# Mutating a nanobody against a bacterial Tudor domain-containing protein

Target, a bacterial Tudor domain-containing protein: MPNVGDRVLAQWPQEKNWWYPGVIVTEGGGMCEVQFDDGDRATLKTDQARPLAISIGDRVYCRWKGGGAYYPGKIANVVGAAIWVDYDDGDHEVTSIGLIRVNVNEQ

Starting nanobody, numbered sequentially along its chain: QVQLQESGGGLVQPGGSLRLSCAASGSDFIFDVMGWYRQDPGKGRELVALITSGGSTRYAGSVKGRFTISRDNAKNTVYLEMSSLKPEDTAVYYCNAIREITGYGIEQFWGQGTQVTVSS

Modelled complex:
């Protein structure tokens, strides 16, 4: 059950397989409104958002150096909004959790 | 505005010890995370250790048990005690400091680096 202020991963309505970080800004009637970290907003069913729970070893896709493209990697550390990403190509960085997305079909 | 100044690097024999320090100036806040990274020729920059404002630590596996990170929040300073040094620890060591900002972003600061050379 999402509450206002909860950090979530939420489905972007046009991209059914991709979930992005955001915050719940309104909720009620089986719906919630999500303010995404990238600035977008959407109204979603409550089952299209889940708690933002990222752990060491998780598969993520992250914007390298904050650029426009997402690259596959694994979470190496998490401290608050800071994440350490080990990219599949061997690159590493510490960056913002707001720059990730996850594919709901991957574990 | 914020500047990180490393010190304590140098040349040491295998098995030796060094203590790195990194003082932050130009901030009126405590960083959420401070840490040490290293880079040697032909490699990417690698996390060595990090420490949160609350004192929680993480270490790279290659240094666990030999290196100890600590911080003094009153001095805005992070330390790396390095012992049982090996030639593979030879690298430029960089200080890093992170603060969380509004909008769930982060702001990062890096020092200029200090050379550690472990050689007989």
């Amino acid at each position: 059950m999402p509450n206002v202020g909860d950090r979530v991963l939420a489905q972007w309505p046009q991209e059914k397989n991709w979930w992005y970080p955001g915050v719940i800004v309104t909720e009620g009637g089986g719906m919630c409104e999500v303010q995404f970290d990238d600035g977008d907003r959407a109204t979603l069913k409550t089952d299209q958002a889940r708690p933002l729970a990222i752990s060491i070893g998780d598969r993520v896709y992250c914007r390298w150096k904050g650029g426009g493209a997402y690259y596959p990697g694994k979470i190496a550390n998490v401290v608050g909004a800071a994440i350490w990403v080990d990219y599949d190509d061997g690159d590493h960085e510490v960056t913002s959790i707001g720059l990730i997305r996850v594919n709901v079909n991957e574990q | 505005q914020v500047q990180l100044q490393e010190s304590g690097g140098g040349l040491v024999q295998p098995g030796g010890s060094l203590r790195l320090s990194c003082a932050a100036s130009g901030s009126d806040f405590i960083f959420d995370v401070m840490g040490w990274y290293r880079q040697d020729p032909g490699k990417g920059r690698e996390l060595v250790a990090l420490i949160t404002s609350g004192g929680s630590t993480r270490y790279a596996g290659s240094v666990k048990g030999r290196f100890t990170i600590s911080r003094d929040n009153a001095k805005n300073t992070v330390y790396l005690e390095m012992s049982s040094l090996k030639p593979e620890d030879t690298a430029v060591y960089y200080c890093n400091a992170i603060r969380e900002i509004t909008g769930y972003g982060i702001e990062q600061f890096w020092g200029q680096g200090t050379q550690v050379t472990v050689s007989s």

Nothing here is measured: the structures and all effects on binding are computed predictions.

## Round 1: Ile106 to Tyr

What happens when Ile106, in the nanobody's CDR3 loop, becomes Tyr? The design ranks far lower. Ile106 nestles against target Ala81, Ala82, Thr95 and Ser96, whereas the mutant cannot be placed reliably. The ring is probably too large for this spot.

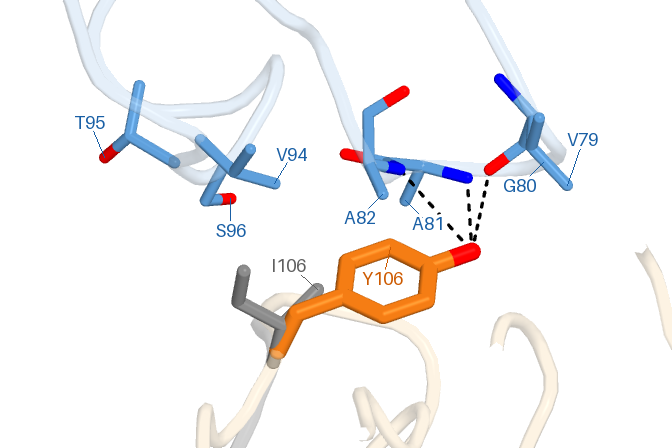
Ile106 (gray) to Tyr (orange), with target Ala81, Ala82, Thr95 and Ser96 in blue. Throughout, dashed lines are the polar contacts of just the one model drawn; the description keeps to bonds found in a majority of the models.

## Round 2: Val33 to Ile

How does Ile fare in place of Val33 in CDR1? It brings a large predicted loss. Val33 rests on target Val79 and Trp84, and with one more carbon no dependable binding arrangement emerges, suggesting a tight fit.

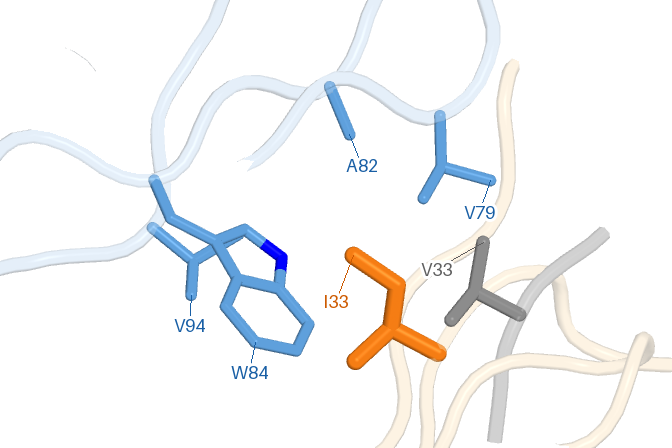
Val33 to Ile beside target Val79 and Trp84.

## Round 3: Arg58 to Asn and Gly103 to Pro

What comes of pairing Arg58 to Asn in CDR2 with Gly103 to Pro in CDR3? The pair ranks higher and enters the working design. Arg58 only grazes target Asn77, while the shorter Asn58 hydrogen-bonds to it. Gly103 has no lasting contact, while Pro103 brushes target Arg7, Ala81 and Ile97 and may stiffen the loop.

The binder's Tyr104 gives up target Arg7 and Ser96 and gains a backbone hydrogen bond with target Gly98. The backbone of Ile106 now bonds to target Ser96, and framework Leu47 meets target Trp84. Neither mutation can be credited alone.

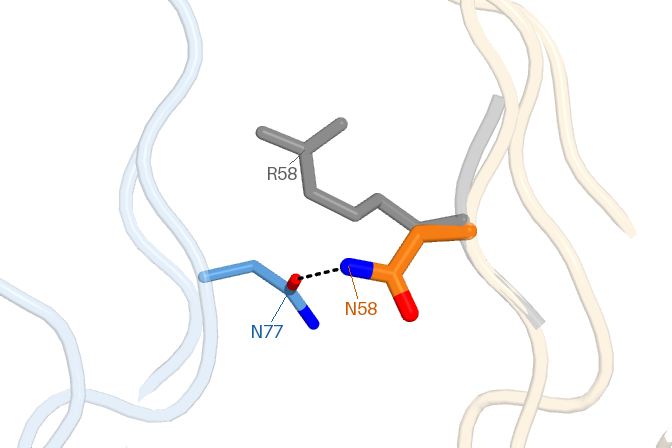
Arg58 to Asn beside target Asn77.

## Round 4: Val33 to Ile

What does Val33 to Ile do on this new background? It ranks lower. Ile still touches target Val79 and Trp84, but the binder's Leu47, Leu50 and Thr52 lose target Trp84, Asn77 and Val79, respectively. The extra bulk may prop the surfaces apart.

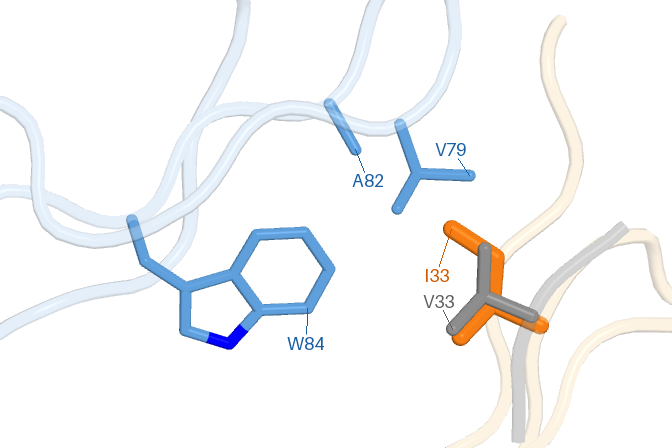
Val33 to Ile with target Val79, Ala82 and Trp84.

## Round 5: Tyr104 to Phe

Does changing CDR3's Tyr104 to Phe matter? The ranking holds about level, so Tyr stays. Both rings lie against target Asp37 and keep the backbone bond with target Gly98, so the hydroxyl appears dispensable.

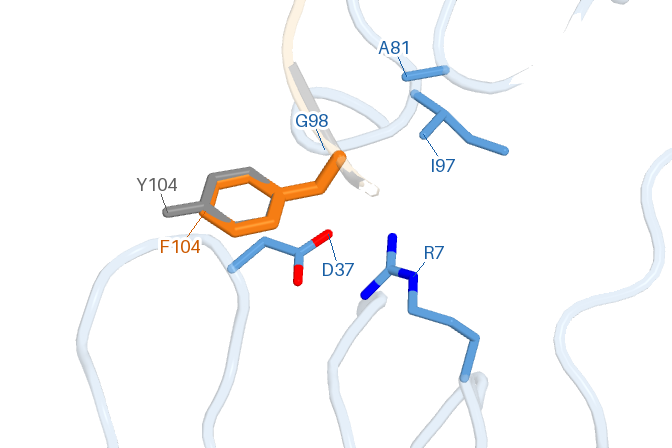
Tyr104 to Phe near target Asp37 and Gly98.

## Round 6: Tyr104 to His

And if Tyr104 becomes His? The result is a predicted loss. The smaller, more polar residue keeps its contacts with target Asp37 and Gly98, although the binder's Leu47 leaves target Trp84. The local contacts do not explain the drop.

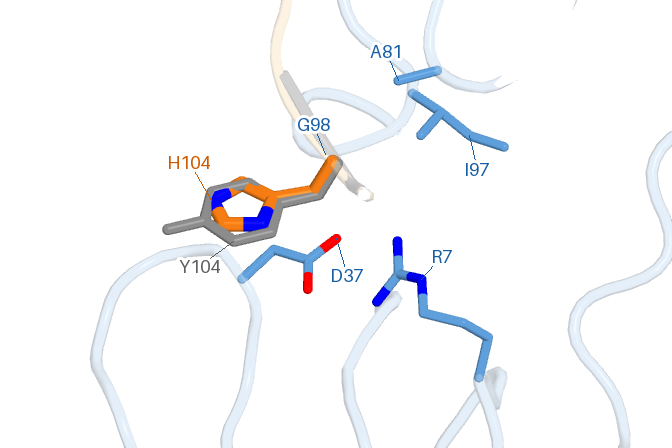
Tyr104 to His near target Asp37 and Gly98.

## Round 7: Ile106 to Phe

How does Phe compare with Ile106? It ranks far lower. Phe keeps target Ala82 and Thr95 and reaches Val94, but loses Ala81 and Ser96, including the backbone bond.

Elsewhere, binder Arg45 gains target His92, and binder Ile101 gains target Gly80 and Ala81. However, the binder's Leu47, Asn58 and Ile98 lose target Trp84, Asn77 and Ala82, respectively. Phe is hydrophobic too, so shape seems to matter here.

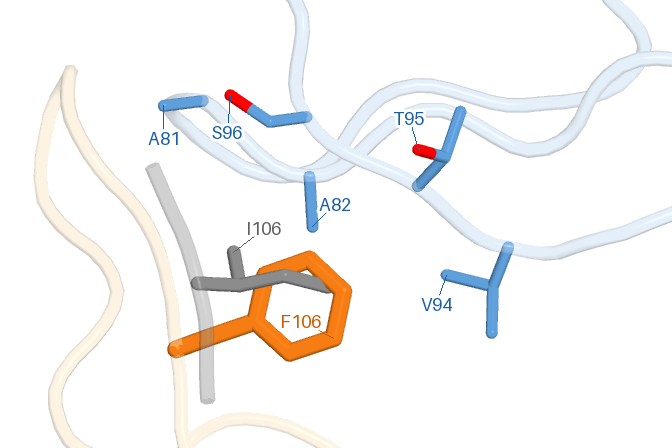
Ile106 to Phe among target Ala82, Val94 and Thr95.

## Round 8: Tyr104 to Ile

What follows from swapping Tyr104 for Ile? The predicted loss is large. Ile still touches target Asp37, but its backbone bonds to target Ser96 instead of Gly98, and the binder's Ile106 loses its own bond to that serine. Branching next to the backbone may favor a different loop shape.

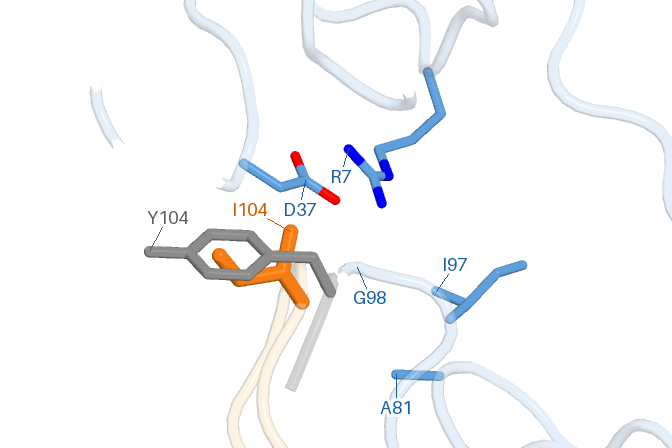
Tyr104 to Ile near target Asp37 and Gly98.

## Round 9: Leu50 to Lys and Tyr104 to His

Where does Leu50 to Lys in CDR2, combined with Tyr104 to His, rank? It falls far below the working design. Leu50 ordinarily covers target Asn77 and Trp84, and Tyr104 meets target Asp37 and Gly98, but the mutant's placement is uncertain. Burying a charge beside tryptophan is plausibly costly, though His104 already ranks lower alone.

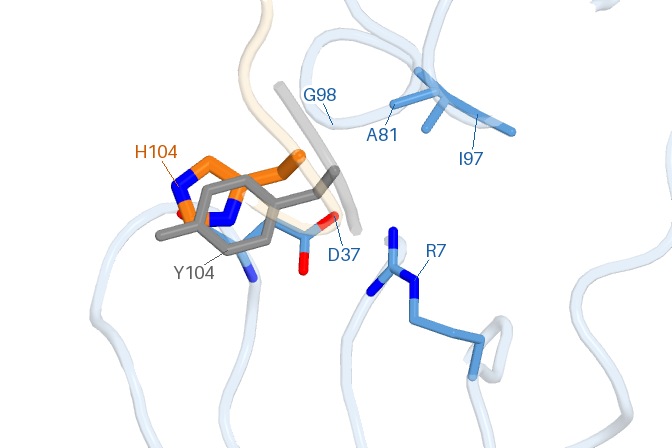
An overlay of Tyr104 to His, with target Asp37 and Gly98.

## Round 10: Gly105 to Gln

What if CDR3's Gly105 becomes Gln? This gives a predicted gain, and the mutation is carried forward. Both residues only skim target Ala81 and Ser96, so the contacts offer no explanation. Replacing a flexible glycine might steady the loop.

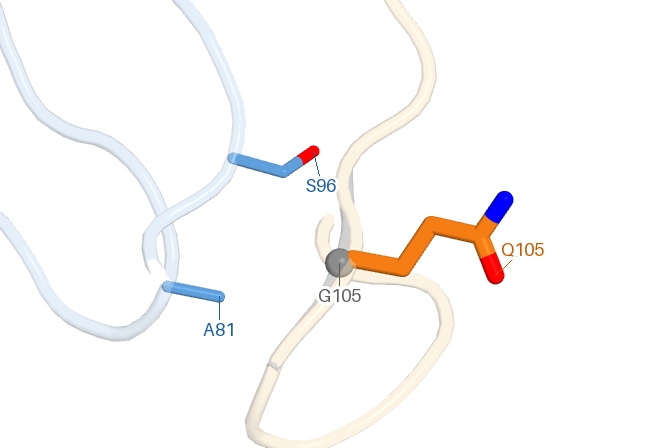
Gly105 to Gln beside target Ala81 and Ser96.

## Round 11: Thr52 to Ile

How does the design respond to Thr52 to Ile in CDR2? It ranks far lower. Thr52 leans on target Val79, whereas Ile52 meets target Thr95 with the nanobody docked differently. The original site may need a smaller or more polar residue.

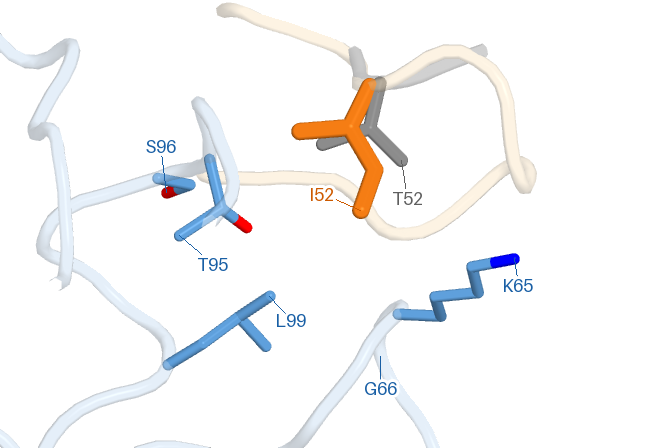
An overlay of Thr52 to Ile, with target Lys65, Thr95 and Ser96.

## Round 12: Ile106 to Lys

What is the effect of Lys in place of Ile106? It is a large predicted loss. The fit against target Ala81, Ala82, Thr95 and Ser96 gives way to an uncertain complex. A long, charged side chain probably suits this compact patch poorly.

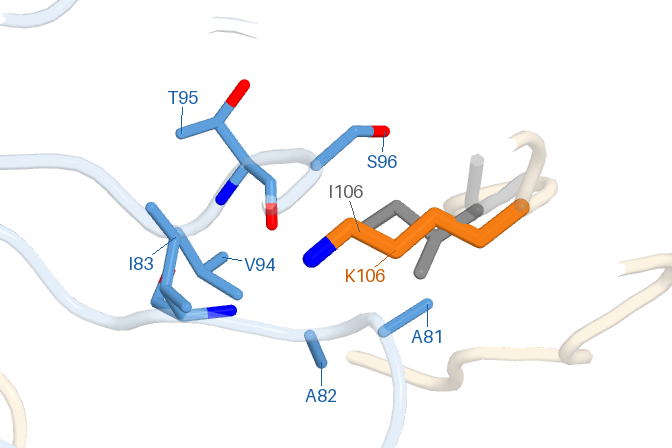
An overlay of Ile106 to Lys, with target Ala81, Ala82, Thr95 and Ser96.

## Round 13: Glu100 to Met

Which way does Glu100 to Met, in CDR3, move the ranking? It moves far lower. Glu100 touches target Ala81 and hydrogen-bonds to its backbone, a role Met is ill-equipped for. The nanobody reorients, setting Met against target Val79, Ala82, Ile83, Trp84 and Val94. The glutamate's bond may help position the loop in a way that hydrophobic contact cannot.

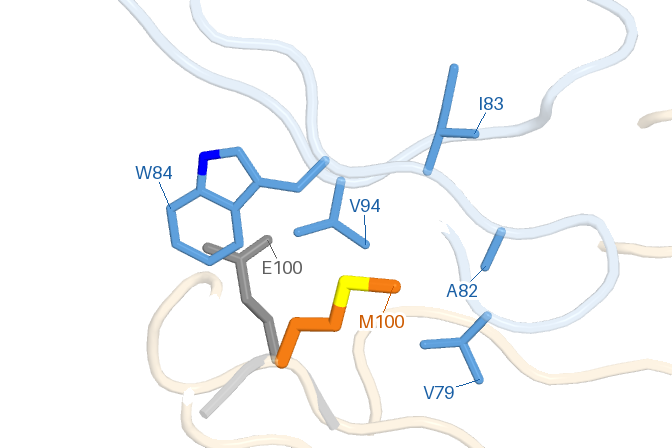
An overlay of Glu100 to Met, with target Val79, Trp84 and Val94.

## Round 14: Ile106 to Arg

What about Ile106 to Arg? This mutation ranks far lower. No trustworthy arrangement replaces isoleucine's contacts with target Ala81, Ala82, Thr95 and Ser96. Like Tyr, Phe and Lys, Arg reaches farther than Ile, which points to limited room.

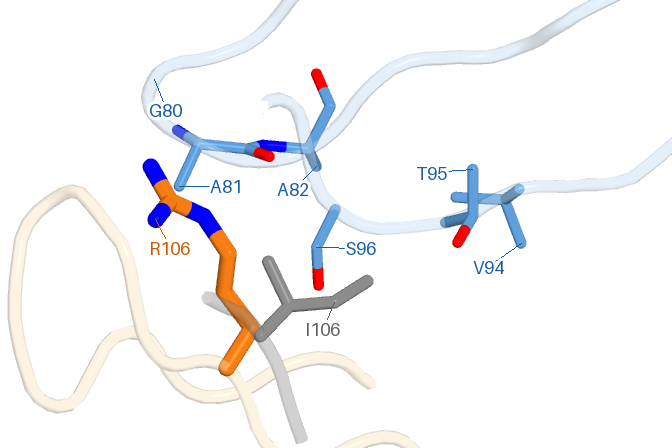
An overlay of Ile106 to Arg, with target Ala81, Ala82, Thr95 and Ser96.

## Round 15: Asn58 to Asp

How does Asp perform in place of Asn58? It produces a large predicted loss. The nanobody sits differently, with residue 58 hydrogen-bonding to target Ser96 instead of Asn77. Asp matches Asn in size, so its charge or its lack of a hydrogen-bond donor is the likely cause.

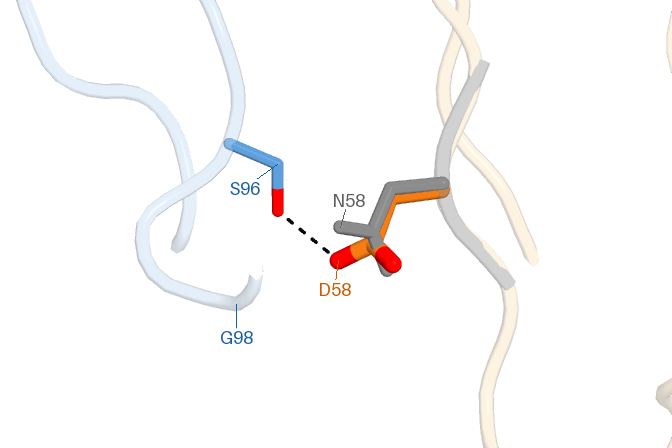
An overlay of Asn58 to Asp, with target Ser96 and Gly98.

## Round 16: Tyr104 to Ala

What happens when Tyr104 becomes Ala? The design ranks higher, and Ala is kept. It preserves the contact with target Asp37 and the backbone bond with target Gly98, while the binder's Pro103 now presses on target Arg7 and accepts a hydrogen bond at its own backbone. A methyl group may leave room that Tyr, Phe, His and Ile do not.

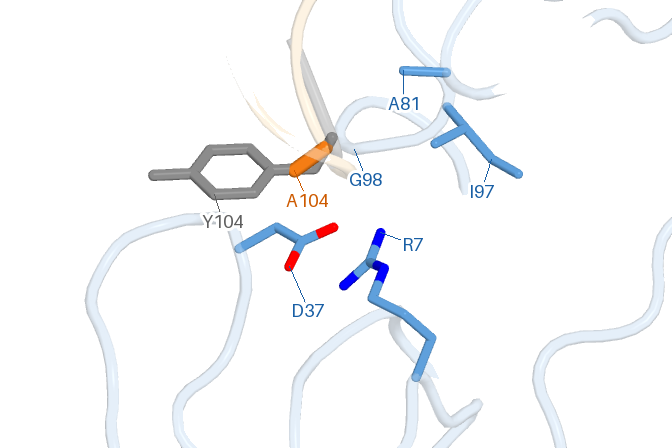
Tyr104 to Ala near target Arg7, Asp37 and Gly98.

## What this target wants

The best design combines Arg58 to Asn, Gly103 to Pro, Tyr104 to Ala and Gly105 to Gln. It ranks far higher than the start, and its interface is predicted with confidence.

Its sequence: QVQLQESGGGLVQPGGSLRLSCAASGSDFIFDVMGWYRQDPGKGRELVALITSGGSTNYAGSVKGRFTISRDNAKNTVYLEMSSLKPEDTAVYYCNAIREITPAQIEQFWGQGTQVTVSS

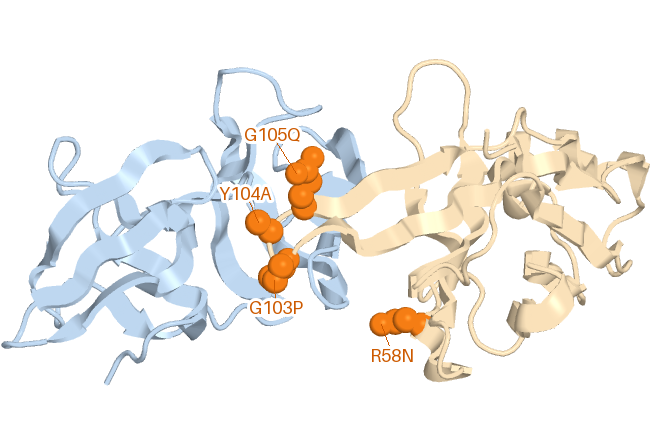
The whole complex, with the target pale blue, the binder pale orange and the mutated side chains as orange spheres.

The predictions favor a close-fitting, largely hydrophobic cover over target Val79, Ala82, Trp84 and Val94. The binder supplies it through Val33, Tyr37, Leu47, Leu50, Thr52, Ile98 and Trp110, with compact, branched Ile106 alongside.

Around this core, they favor hydrogen bonds: neutral Asn58 to target Asn77, Tyr37 to target Trp84, and Glu100 and Gln108 to the backbones of target Ala81 and Val94. CDR3 ranks best with Pro103, a small residue at 104 and Gln105, its backbone bonding to target Arg7, Ser96 and Gly98.

On the binder, the predictions argue against rings or long charged side chains at 106, Ile at 33, 52 or 104, His at 104, Asp at 58, Met at 100 and probably Lys at 50.